Client: The target is the pyridoxamine 5'-phosphate oxidase putative domain-containing protein from Burkholderiales, and the sequence I have may be only one domain of it. The binder is a minibinder of 64 residues.
Target sequence: MNIPTPASLLSPELIAMMDKGVSVNVSSCSLELRPSIMRAVGSAITAGCQTVTVYVSRPQSRQLIQDIATTGRIAVVFSEPATHRTVQIKASGARIRCAEPSDEAALARYLASMEQEVERVGYGPAFTRAMLAHRLEDVVAISFEPSQAFDQTPGPRAGTALNPRPSSAA
Starting design: MNEMQKILDSKSGERLAELYDEKERRELLRDVFGLSEEEVDEVESEEEFIEAVAEIFYDPEYGR

Here is the predicted structure of the unmutated complex.
């Protein structure tokens, strides 16, 4: 049995959903299993769909950042506002860095996309800009390669593990 | 799950409180979040602002 890659773990449909500006909540836990959580102000999937990066504001995320730095554990929930389609992604070995000016493009792309998603549920772009407001100097980027995924869409299949897909016909 | 959502929304309120002074917070509540003048006037402290933002961010979706 081959070890699945992050790209094979997620269907093209899920990758497309996660590559949009959707609701992104980041969590970890301490060595004592105390949970920590923070809403991301951005997310991006890098070329090849192997690495996910989430962006959080550090002043409100100090416990989360410490937990990730200590344990490497991360769980991230992506949820579409209009449909409530939800996937939970887990990994270990998450890496943390300060955001840099080169991250501004990813943050702006996420914001513009999230404005469209939130407008579908009845809120204008000013609401979304406030919801995601931050100073770049406060932002950290947390990058990881997904190792597990779970369907968390509300309904009878919530909590179902997403199995790695067999290689698809080219 | 509701307990984690309350934590998330409170942290979003804390972030906004750090970004905006008292005058800007009142303008945000009124002009962006659409609170009435009476509702804005009830928000007198940073803690009350954080709670107001948390309730606003919670209200738009069910369970998220």
């Amino acid at each position: 049995m081959n070890i699945p890659t992050p790209a094979s773990l997620l269907s093209p449909e899920l990758i497309a959903m996660m590559d949009k500006g959707v609701s992104v909540n980041v969590s970890s836990c301490s060595l004592e299993l105390r949970p920590s959580i923070m809403r991301a102000v951005g997310s991006a999937i890098t070329a090849g769909c192997q690495t996910v990066t989430v962006y959080v504001s550090r002043p409100q995320s100090r416990q989360l950042i410490q937990d990730i730095a200590t344990t490497g554990r991360i769980a991230v929930v992506f949820s579409e506002p209009a449909t409530h389609r939800t996937v939970q992604i887990k990994a270990s070995g998450a890496r943390i860095r300060c955001a840099e000016p080169s991250d501004e493009a990813a943050l702006a792309r996420y914001l513009a996309s999230m404005e469209q998603e939130v407008e579908r549920v009845g809120y204008g772009p000013a609401f979304t800009r406030a919801m995601l407001a931050h100073r770049l100097e406060d932002v950290v980027a947390i990058s990881f390669e997904p190792s597990q995924a779970f369907d968390q869409t509300p309904g009878p299949r919530a909590g179902t593990a997403l199995n790695p897909r067999p290689s698809s016909a080219a | 799950m509701n307990e984690m959502q309350k934590i998330l929304d409170s942290k979003s309120g804390e972030r906004l409180a750090e970004l905006y002074d008292e005058k800007e917070r009142r303008e945000l509540l009124r002009d962006v979040f659409g609170l009435s003048e009476e509702e804005v006037d009830e928000v007198e402290s940073e803690e009350e602002f954080i709670e107001a933002v948390a309730e606003i961010f919670y209200d738009p979706e069910y369970g998220r």
What does the site look like, and how is each change judged?

Consultant: The site is largely nonpolar, with polar edges. On the target, a strand offers Ile37, Met38 and Arg39, helices offer Pro59, Gln60, Ala126, Phe127, Ala130 and Met131, and a loop runs through Ala133, His134 and Arg135. In the starting model, the binder's first helix spans the strand and reaches that loop, while Val32 and Phe33 on its second helix and Ile56 and Phe57 on its fourth cover the target's Phe127 region. Structures and outcomes here are computed, not measured: each change is judged by how a structure prediction model scores the interface.

Client: Take the starting design as the baseline. The first mutant has one replacement, Lys11Asn, in the middle of the binder's first helix. What happens?

Consultant: The predicted effect is strongly negative, so the baseline stays. Lys11 rests against the target's Met38, and its side chain hydrogen-bonds to the backbone of Gln60. Asn11 still touches Met38 but bonds to the backbone of Ile37 instead. Asparagine is shorter and uncharged, so it may serve this spot less well, though the contacts alone don't account for so large a drop.

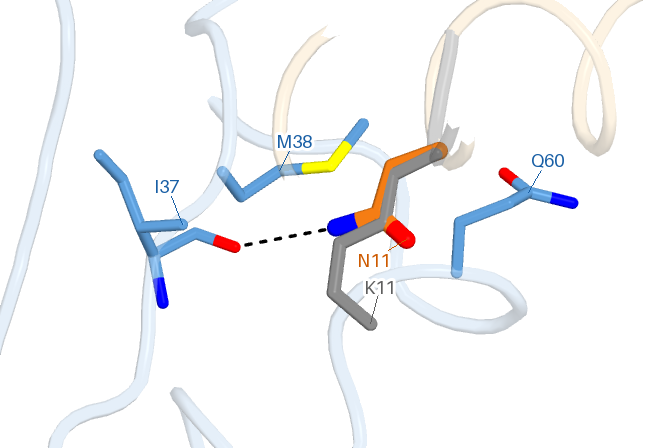
Close-up of Lys11Asn with target residues Ile37, Met38 and Gln60; the old side chain is gray, the new one orange and the target blue. Dashes in these pictures mark polar contacts in a single prediction; the text counts only contacts that most of the models share.

Client: Next is Glu18Ile, further along the same helix and facing the target's Pro59 and Gln60. Does a greasy side chain suit that place?

Consultant: It is heavily disfavored by the calculation, and the baseline is kept. Glu18 touches Pro59 and hydrogen-bonds to Gln60, despite sitting near the like-charged Asp138 of the target. Ile18 has no steady partner, the whole pose shifts, and the binder's Leu8 loses Asn25. A likely reason is that isoleucine's side chain cannot hydrogen-bond to Gln60.

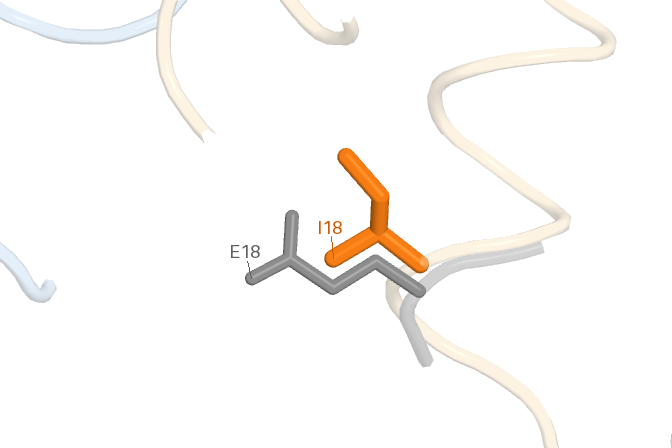
Close-up of Glu18Ile, with the old binder laid onto the new pose; no target residue is close enough to be drawn.

Client: The next mutant carries three replacements: Ser12Gln and Arg15Asn on the first helix, and Pro60Phe on the fourth. Pro60 has no steady contact in the baseline. How does the trio do?

Consultant: Predicted affinity increases by a large margin, and this mutant becomes the new baseline. Gln12 hydrogen-bonds to the target's Arg39, which Ser12 only grazes. Asn15 keeps Gln60 and the backbone of Ala133, but gives up Val41 and the backbone of Met131. Phe60 now lies against Val118, Tyr123, Phe127 and Met131. A large aromatic plausibly suits that nonpolar patch, but the three changes come together, so none can claim the gain.

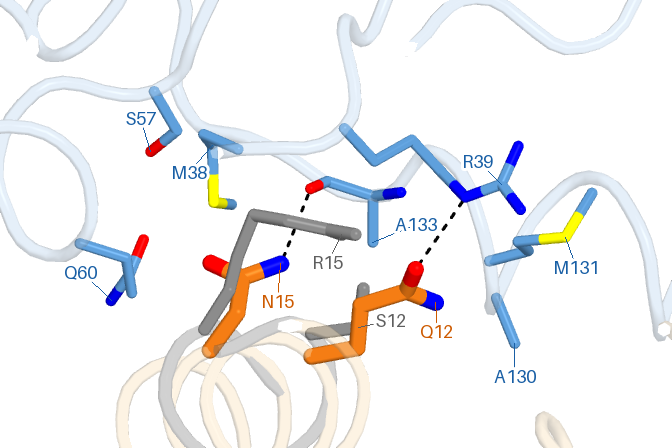
Close-up of Arg15Asn and Ser12Gln with target residues including Arg39, Gln60, Met131 and Ala133.

Client: On that baseline, the next mutant combines Lys11Leu on the first helix, Phe33Tyr on the second and Phe60Met on the fourth. What is the verdict?

Consultant: The three together are expected to reduce affinity severely, so they are dropped. The model gives no placement of this mutant reliable enough to read contacts from. What is at stake is clear from the baseline: Lys11 reaches Met38 and Gln60, Phe33 touches Phe127 and Ala130, and Phe60 covers its nonpolar patch. Losing lysine's charge or either phenylalanine could matter, but nothing here separates them.

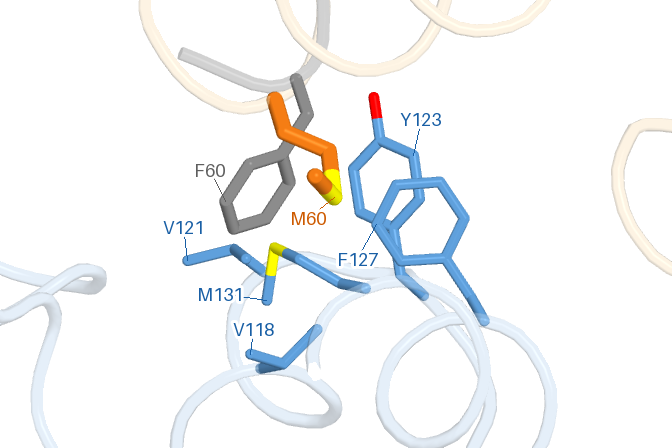
Close-up of Phe60Met, laid onto the earlier design's pose, with target residues Val118, Val121, Tyr123, Phe127 and Met131.

Client: Now a single replacement, Asp9Leu. It sits on the first helix but has no steady contact with the target. Can it matter?

Consultant: Yes, it is favored by the calculation, a plain gain, and Leu9 joins the baseline. Leu9 has no steady target contact either. The one recorded difference is at a distance: the binder's Phe60 now also touches the target's Pro81. The contacts don't explain how position 9 brings about the improvement.

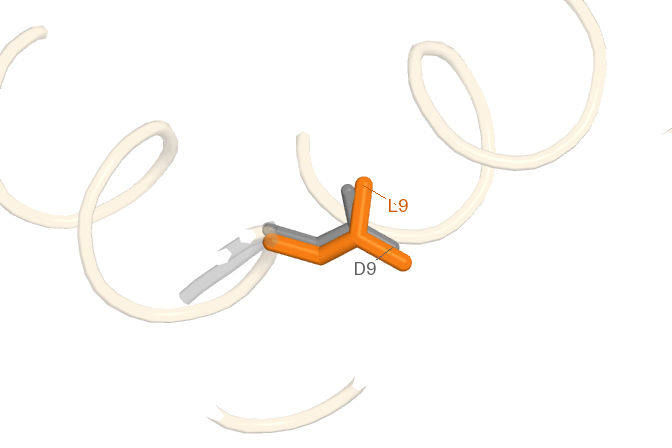
Close-up of Asp9Leu; no target residue is close enough to be drawn.

Client: With Leu9 in place, the next mutant has Phe60Glu and Tyr62Pro near the end of the fourth helix, plus Arg64Ile in the tail. How does it compare?

Consultant: Predicted affinity falls sharply, and the baseline is unchanged. Glu60 keeps Tyr123 and Phe127 but loses Pro81, Val118 and Met131. Arg64, whose side chain bonds to the backbone of Pro81 and touches His84 and Val121, gives way to an isoleucine bonded to Ser23 only through its own backbone. The neighboring Glu61 also loses Ser23 and Arg39. Putting a charge on a nonpolar patch is a probable cost, though the other two changes may share the blame.

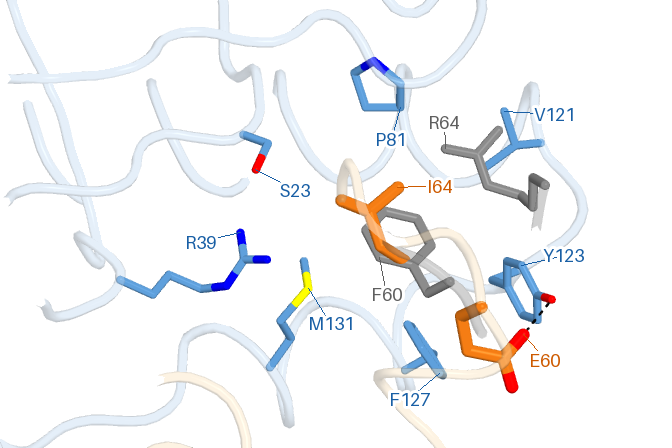
Close-up of Phe60Glu and Arg64Ile with target residues including Ser23, Arg39, Pro81, Tyr123 and Phe127.

Client: Here is a gentler change at 60: Phe60Tyr, along with Leu28Lys on the second helix and Arg64Ile again. Does the ring rescue it?

Consultant: Not enough: the predicted effect is still negative, a clear loss, and the baseline holds. Tyr60 keeps Val118, Tyr123, Phe127 and Met131, missing only Pro81. Ile64 finds no steady partner, Val32 loses Phe127, and Glu61 loses its bond to Ser23. Leu28 only grazes Ala130 to begin with, and Lys28 settles nowhere. Tyrosine's added hydroxyl may fit the nonpolar patch less well, but the combination doesn't isolate it.

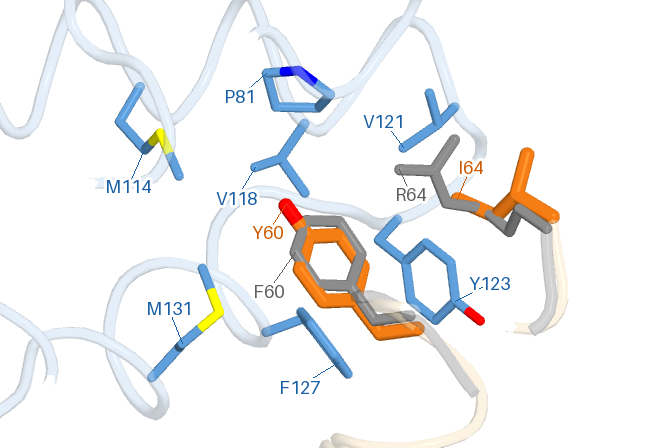
Close-up of Phe60Tyr and Arg64Ile with target residues including Pro81, Val118, Tyr123, Phe127 and Met131.

Client: What about Gln12Val and Leu16Met on the first helix, together with Arg64Asn in the tail?

Consultant: This mutant is disfavored, by a plain margin, and the baseline stays. Val12 still touches Arg39 but loses the hydrogen bond. Met16 sits more firmly against Ala130 than Leu16 does. Asn64 only grazes His84 and Val121 and drops the bond to the backbone of Pro81. Asparagine's shorter side chain may contribute to the loss, but the effects aren't separated.

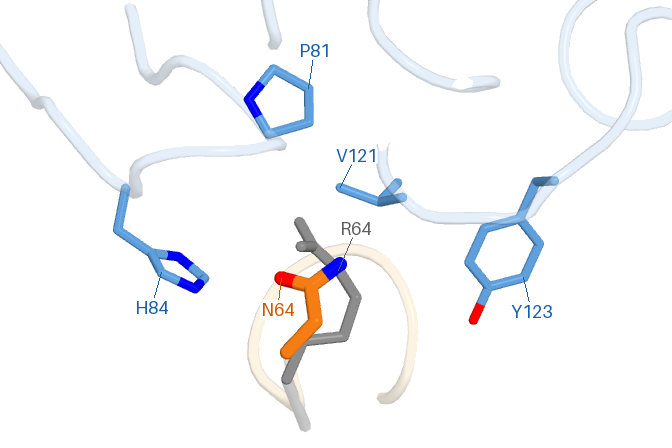
Close-up of Arg64Asn with target residues Pro81, His84, Val121 and Tyr123.

Client: The next mutant has Gln12Phe and Leu19Lys on the first helix and Phe57Lys on the fourth. Leu19 faces the target's Ala133 and Arg135; Phe57 faces Phe127 and Met131. What is predicted?

Consultant: A large decrease in affinity, so the baseline is retained. The predicted placement is too uncertain for the new contacts to be read. Two of the replacements put a positive charge where a nonpolar side chain had been, one of them beside the target's Arg135, which offers a plausible reason. The share of each change remains unknown.

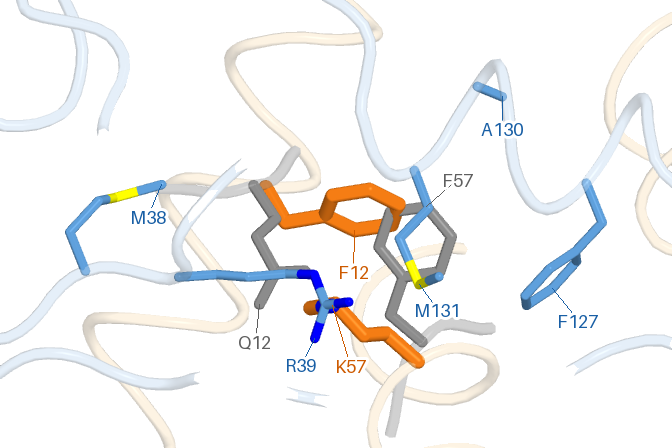
Close-up of Gln12Phe and Phe57Lys with target residues Met38, Arg39, Phe127, Ala130 and Met131.

Client: Position 18 returns with Glu18Tyr, joined by Asp59Glu on the fourth helix and Arg64Ala in the tail. Better or worse?

Consultant: Neither: predicted affinity is about level, and the baseline is not replaced. Tyr18 gives up Gln60 but touches Pro59, Arg135 and Asp138, and hydrogen-bonds to the last two. Glu59 only grazes Tyr123, as Asp59 does. Ala64 loses nearly everything Arg64 has. Tyrosine's size and polar group may offset losses elsewhere, though that is only one reading of a combined result.

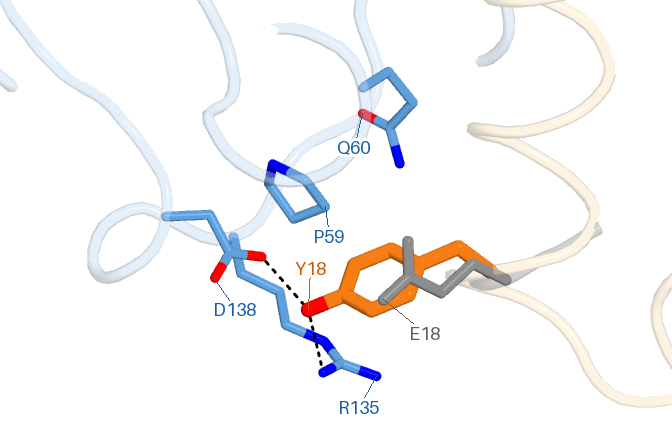
Close-up of Glu18Tyr with target residues Pro59, Gln60, Arg135 and Asp138.

Client: Now Gln12Ala on the first helix, Tyr20Phe in the loop after it, and Val32Phe on the second helix. How do they fare?

Consultant: The set is expected to reduce affinity, clearly though not drastically, and the baseline stands. Ala12 has no steady contact, so the link to Arg39 is gone. Phe20 grazes Ala133 just as Tyr20 does. Phe32 keeps Ala126 but exchanges Phe127 for Ala130. The bulkier ring may suit the space at 32 less well, but this mutant can't settle that.

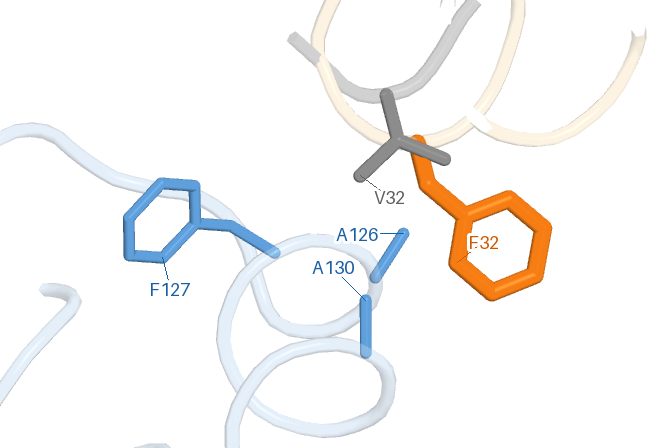
Close-up of Val32Phe with target residues Ala126, Phe127 and Ala130.

Client: A single replacement next: Leu8Gly on the first helix. Leu8 touches Ile37, Met38 and Arg39. What does removing its side chain do?

Consultant: Surprisingly little: the calculation sees almost no change, and the baseline is kept. Gly8 only brushes Ile37, and Lys11 even loses its bond to the backbone of Gln60. The contacts don't explain such tolerance. It also suggests that losing that lysine bond need not be costly, so it is a poor sole explanation for the fall with Lys11Asn.

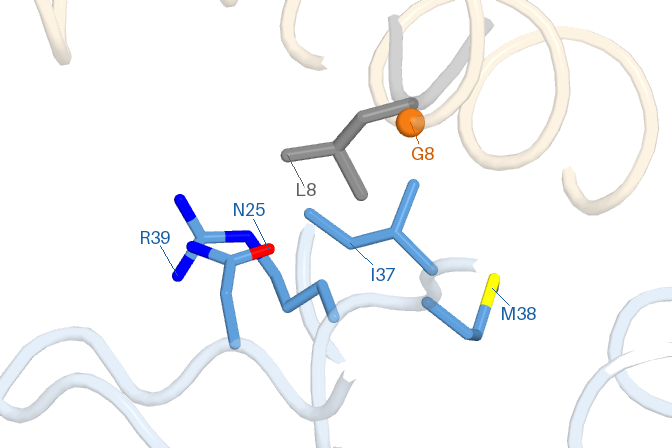
Close-up of Leu8Gly with target residues Asn25, Ile37, Met38 and Arg39.

Client: The next trio is Asn15Asp and Leu19Ser on the first helix, with Phe60Leu on the fourth. Where does it land?

Consultant: Far below the baseline in predicted affinity, so it is not adopted. Asp15 bonds to Gln60 but loses the backbone of Ala133. Ser19 has no steady contact. Leu60 keeps Val118, Phe127 and Met131 but misses Pro81 and Tyr123, while Arg64 loses Pro81 and Val121. Smaller side chains at 19 and 60 probably cover less nonpolar surface, with the shares unresolved.

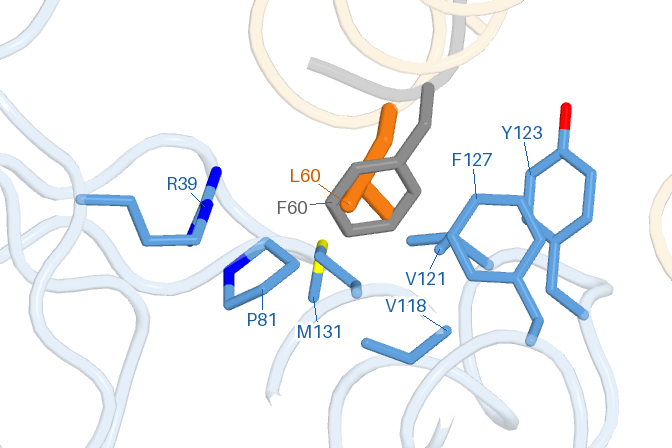
Close-up of Phe60Leu with target residues including Pro81, Val118, Tyr123, Phe127 and Met131.

Client: Can we see Gln12Ala alone, without companions?

Consultant: Alone, it is nearly neutral in the calculation, and the baseline remains. Ala12 loses both the touch and the hydrogen bond to Arg39, while Lys11 gains a bond to the backbone of Ile37, which may compensate. The glutamine's bond therefore looks dispensable, and Tyr20Phe, Val32Phe or their combination with Gln12Ala more likely lies behind the earlier loss.

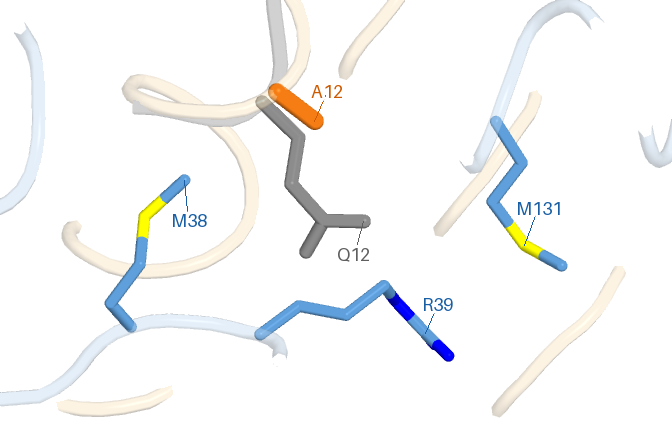
Close-up of Gln12Ala with target residues Met38, Arg39 and Met131.

Client: And Asp59Glu by itself, on the fourth helix?

Consultant: No meaningful shift in predicted affinity, and the baseline carries on. Both side chains merely graze the target's Tyr123. They share the same charge and differ little in size, which fits the flat result.

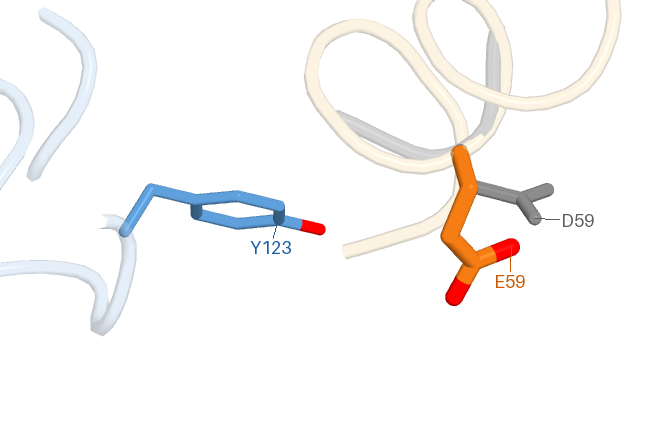
Close-up of Asp59Glu with target residue Tyr123.

Client: Next come Met4Tyr and Leu19Gly on the first helix and Glu61Phe on the fourth. Glu61 bonds to Ser23 and pairs with Arg39. What is the outcome?

Consultant: Strongly negative by prediction, leaving the baseline in place. Tyr4 keeps Pro35 but loses Ser36 and Ile37. Gly19 has no steady contact. Phe61 touches Ser23, Arg39 and Met131 without the hydrogen bond or salt bridge. Losing a negative charge opposite Arg39 is a reasonable suspect, alongside the emptied position 19.

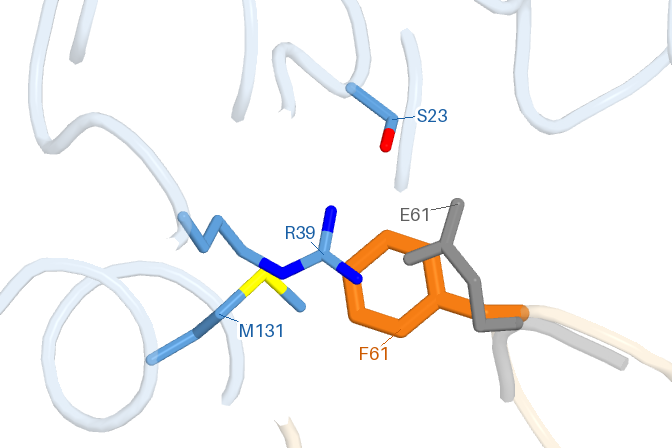
Close-up of Glu61Phe with target residues Ser23, Arg39 and Met131.

Client: Three replacements close together on the first helix: Leu16Phe, Glu18Pro and Leu19Tyr. Does the helix accept them?

Consultant: Apparently not: the calculation disfavors them by a wide margin, and the baseline stays. Phe16 sits more firmly on Ala130, but Pro18 loses Gln60, and Tyr19 swaps Ala133 and Arg135 for His134. Lys11 also loses Met38, and Phe33 loses Ala130. Proline tends to disrupt helices, a likely contributor, though the other two changes can't be cleared.

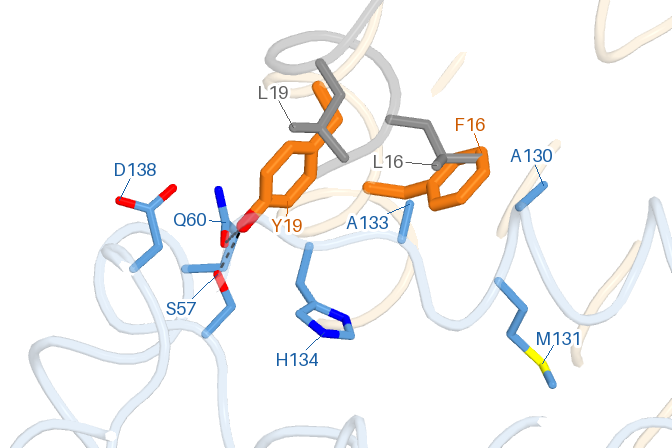
Close-up of Leu19Tyr and Leu16Phe with target residues including Gln60, Ala130, Ala133 and His134.

Client: Now Gln12Asp on the first helix, Val32Leu on the second and Glu61Asp on the fourth. Two acids would face Arg39. Does that help?

Consultant: No, predicted affinity decreases plainly, and the baseline is unchanged. Asp12 does form a salt bridge with Arg39, and Asp61 keeps its own. Yet Asp61 loses Ser23, and Leu32 loses Phe127. Aspartate's shorter side chain may explain the lost bond at 61, but the mutant doesn't show which change costs most.

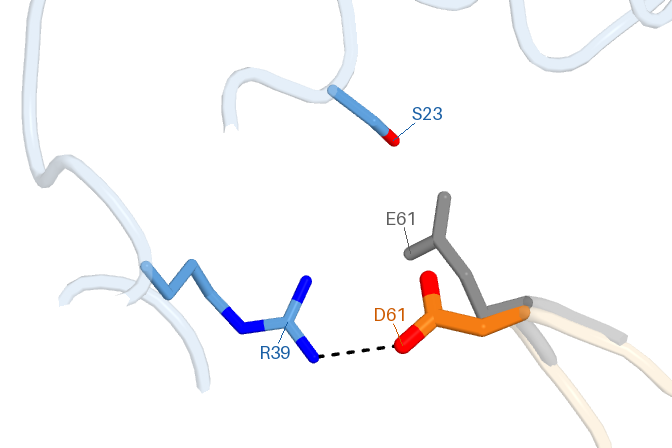
Close-up of Glu61Asp with target residues Ser23 and Arg39.

Client: And Met4Phe alone, near the start of the first helix?

Consultant: It scores about the same as the baseline, which is therefore kept. Phe4 still touches Pro35 and Ile37, losing only Ser36. Both side chains are large and nonpolar, which fits the lack of change.

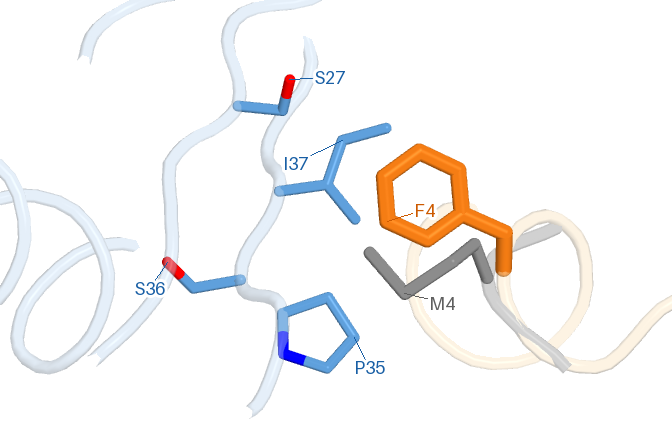
Close-up of Met4Phe with target residues Ser27, Pro35, Ser36 and Ile37.

Client: Which design is best overall, then?

Consultant: It is the baseline as it now stands: the start plus Ser12Gln, Arg15Asn, Pro60Phe and Asp9Leu. Its predicted affinity is far above the start's, and its modelled interface is confident. Whether it really binds is unknown.
Final design: MNEMQKILLSKQGENLAELYDEKERRELLRDVFGLSEEEVDEVESEEEFIEAVAEIFYDFEYGR

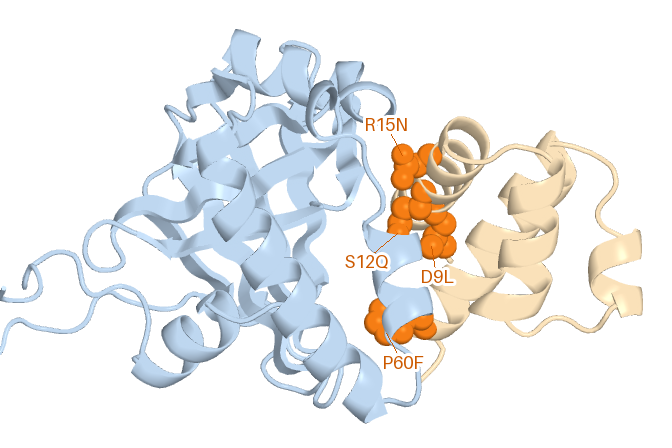
The whole final complex, with the target pale blue, the binder pale orange and the side chains that differ from the start shown as orange spheres.

Client: What does this target want from a binder?

Consultant: The predictions favor a large aromatic at binder position 60, against the target's Pro81, Val118, Tyr123, Phe127 and Met131. Phenylalanine arrives with a large gain, and every mutant replacing it scores lower, though always with companions. They also favor keeping nonpolar Leu19 near Ala133 and Arg135: lysine, serine, glycine and tyrosine all appear in heavily losing mutants, again never alone. Val32, Phe33 and Phe57 look worth keeping around Phe127, on similarly shared evidence.

Polar needs are more specific. Lys11 is best left alone, since asparagine by itself costs a great deal. Position 18 wants a side chain that can hydrogen-bond: isoleucine alone fails badly, while tyrosine is tolerated in company. Glu61, facing Ser23 and Arg39, seems better than phenylalanine or aspartate, with the same caveat about companions. Arg64 is less certain, because its loss accompanies both poorer and level results.

There is freedom too. Met4 accepts phenylalanine, Leu8 accepts glycine, Gln12 accepts alanine and Asp59 accepts glutamate, each tested alone with little change. Leu9 helps without touching the target, so a position away from the interface can still count. The predictions advise against charge on the nonpolar patch at 60, proline within the first helix, and trusting any single contact to forecast the result.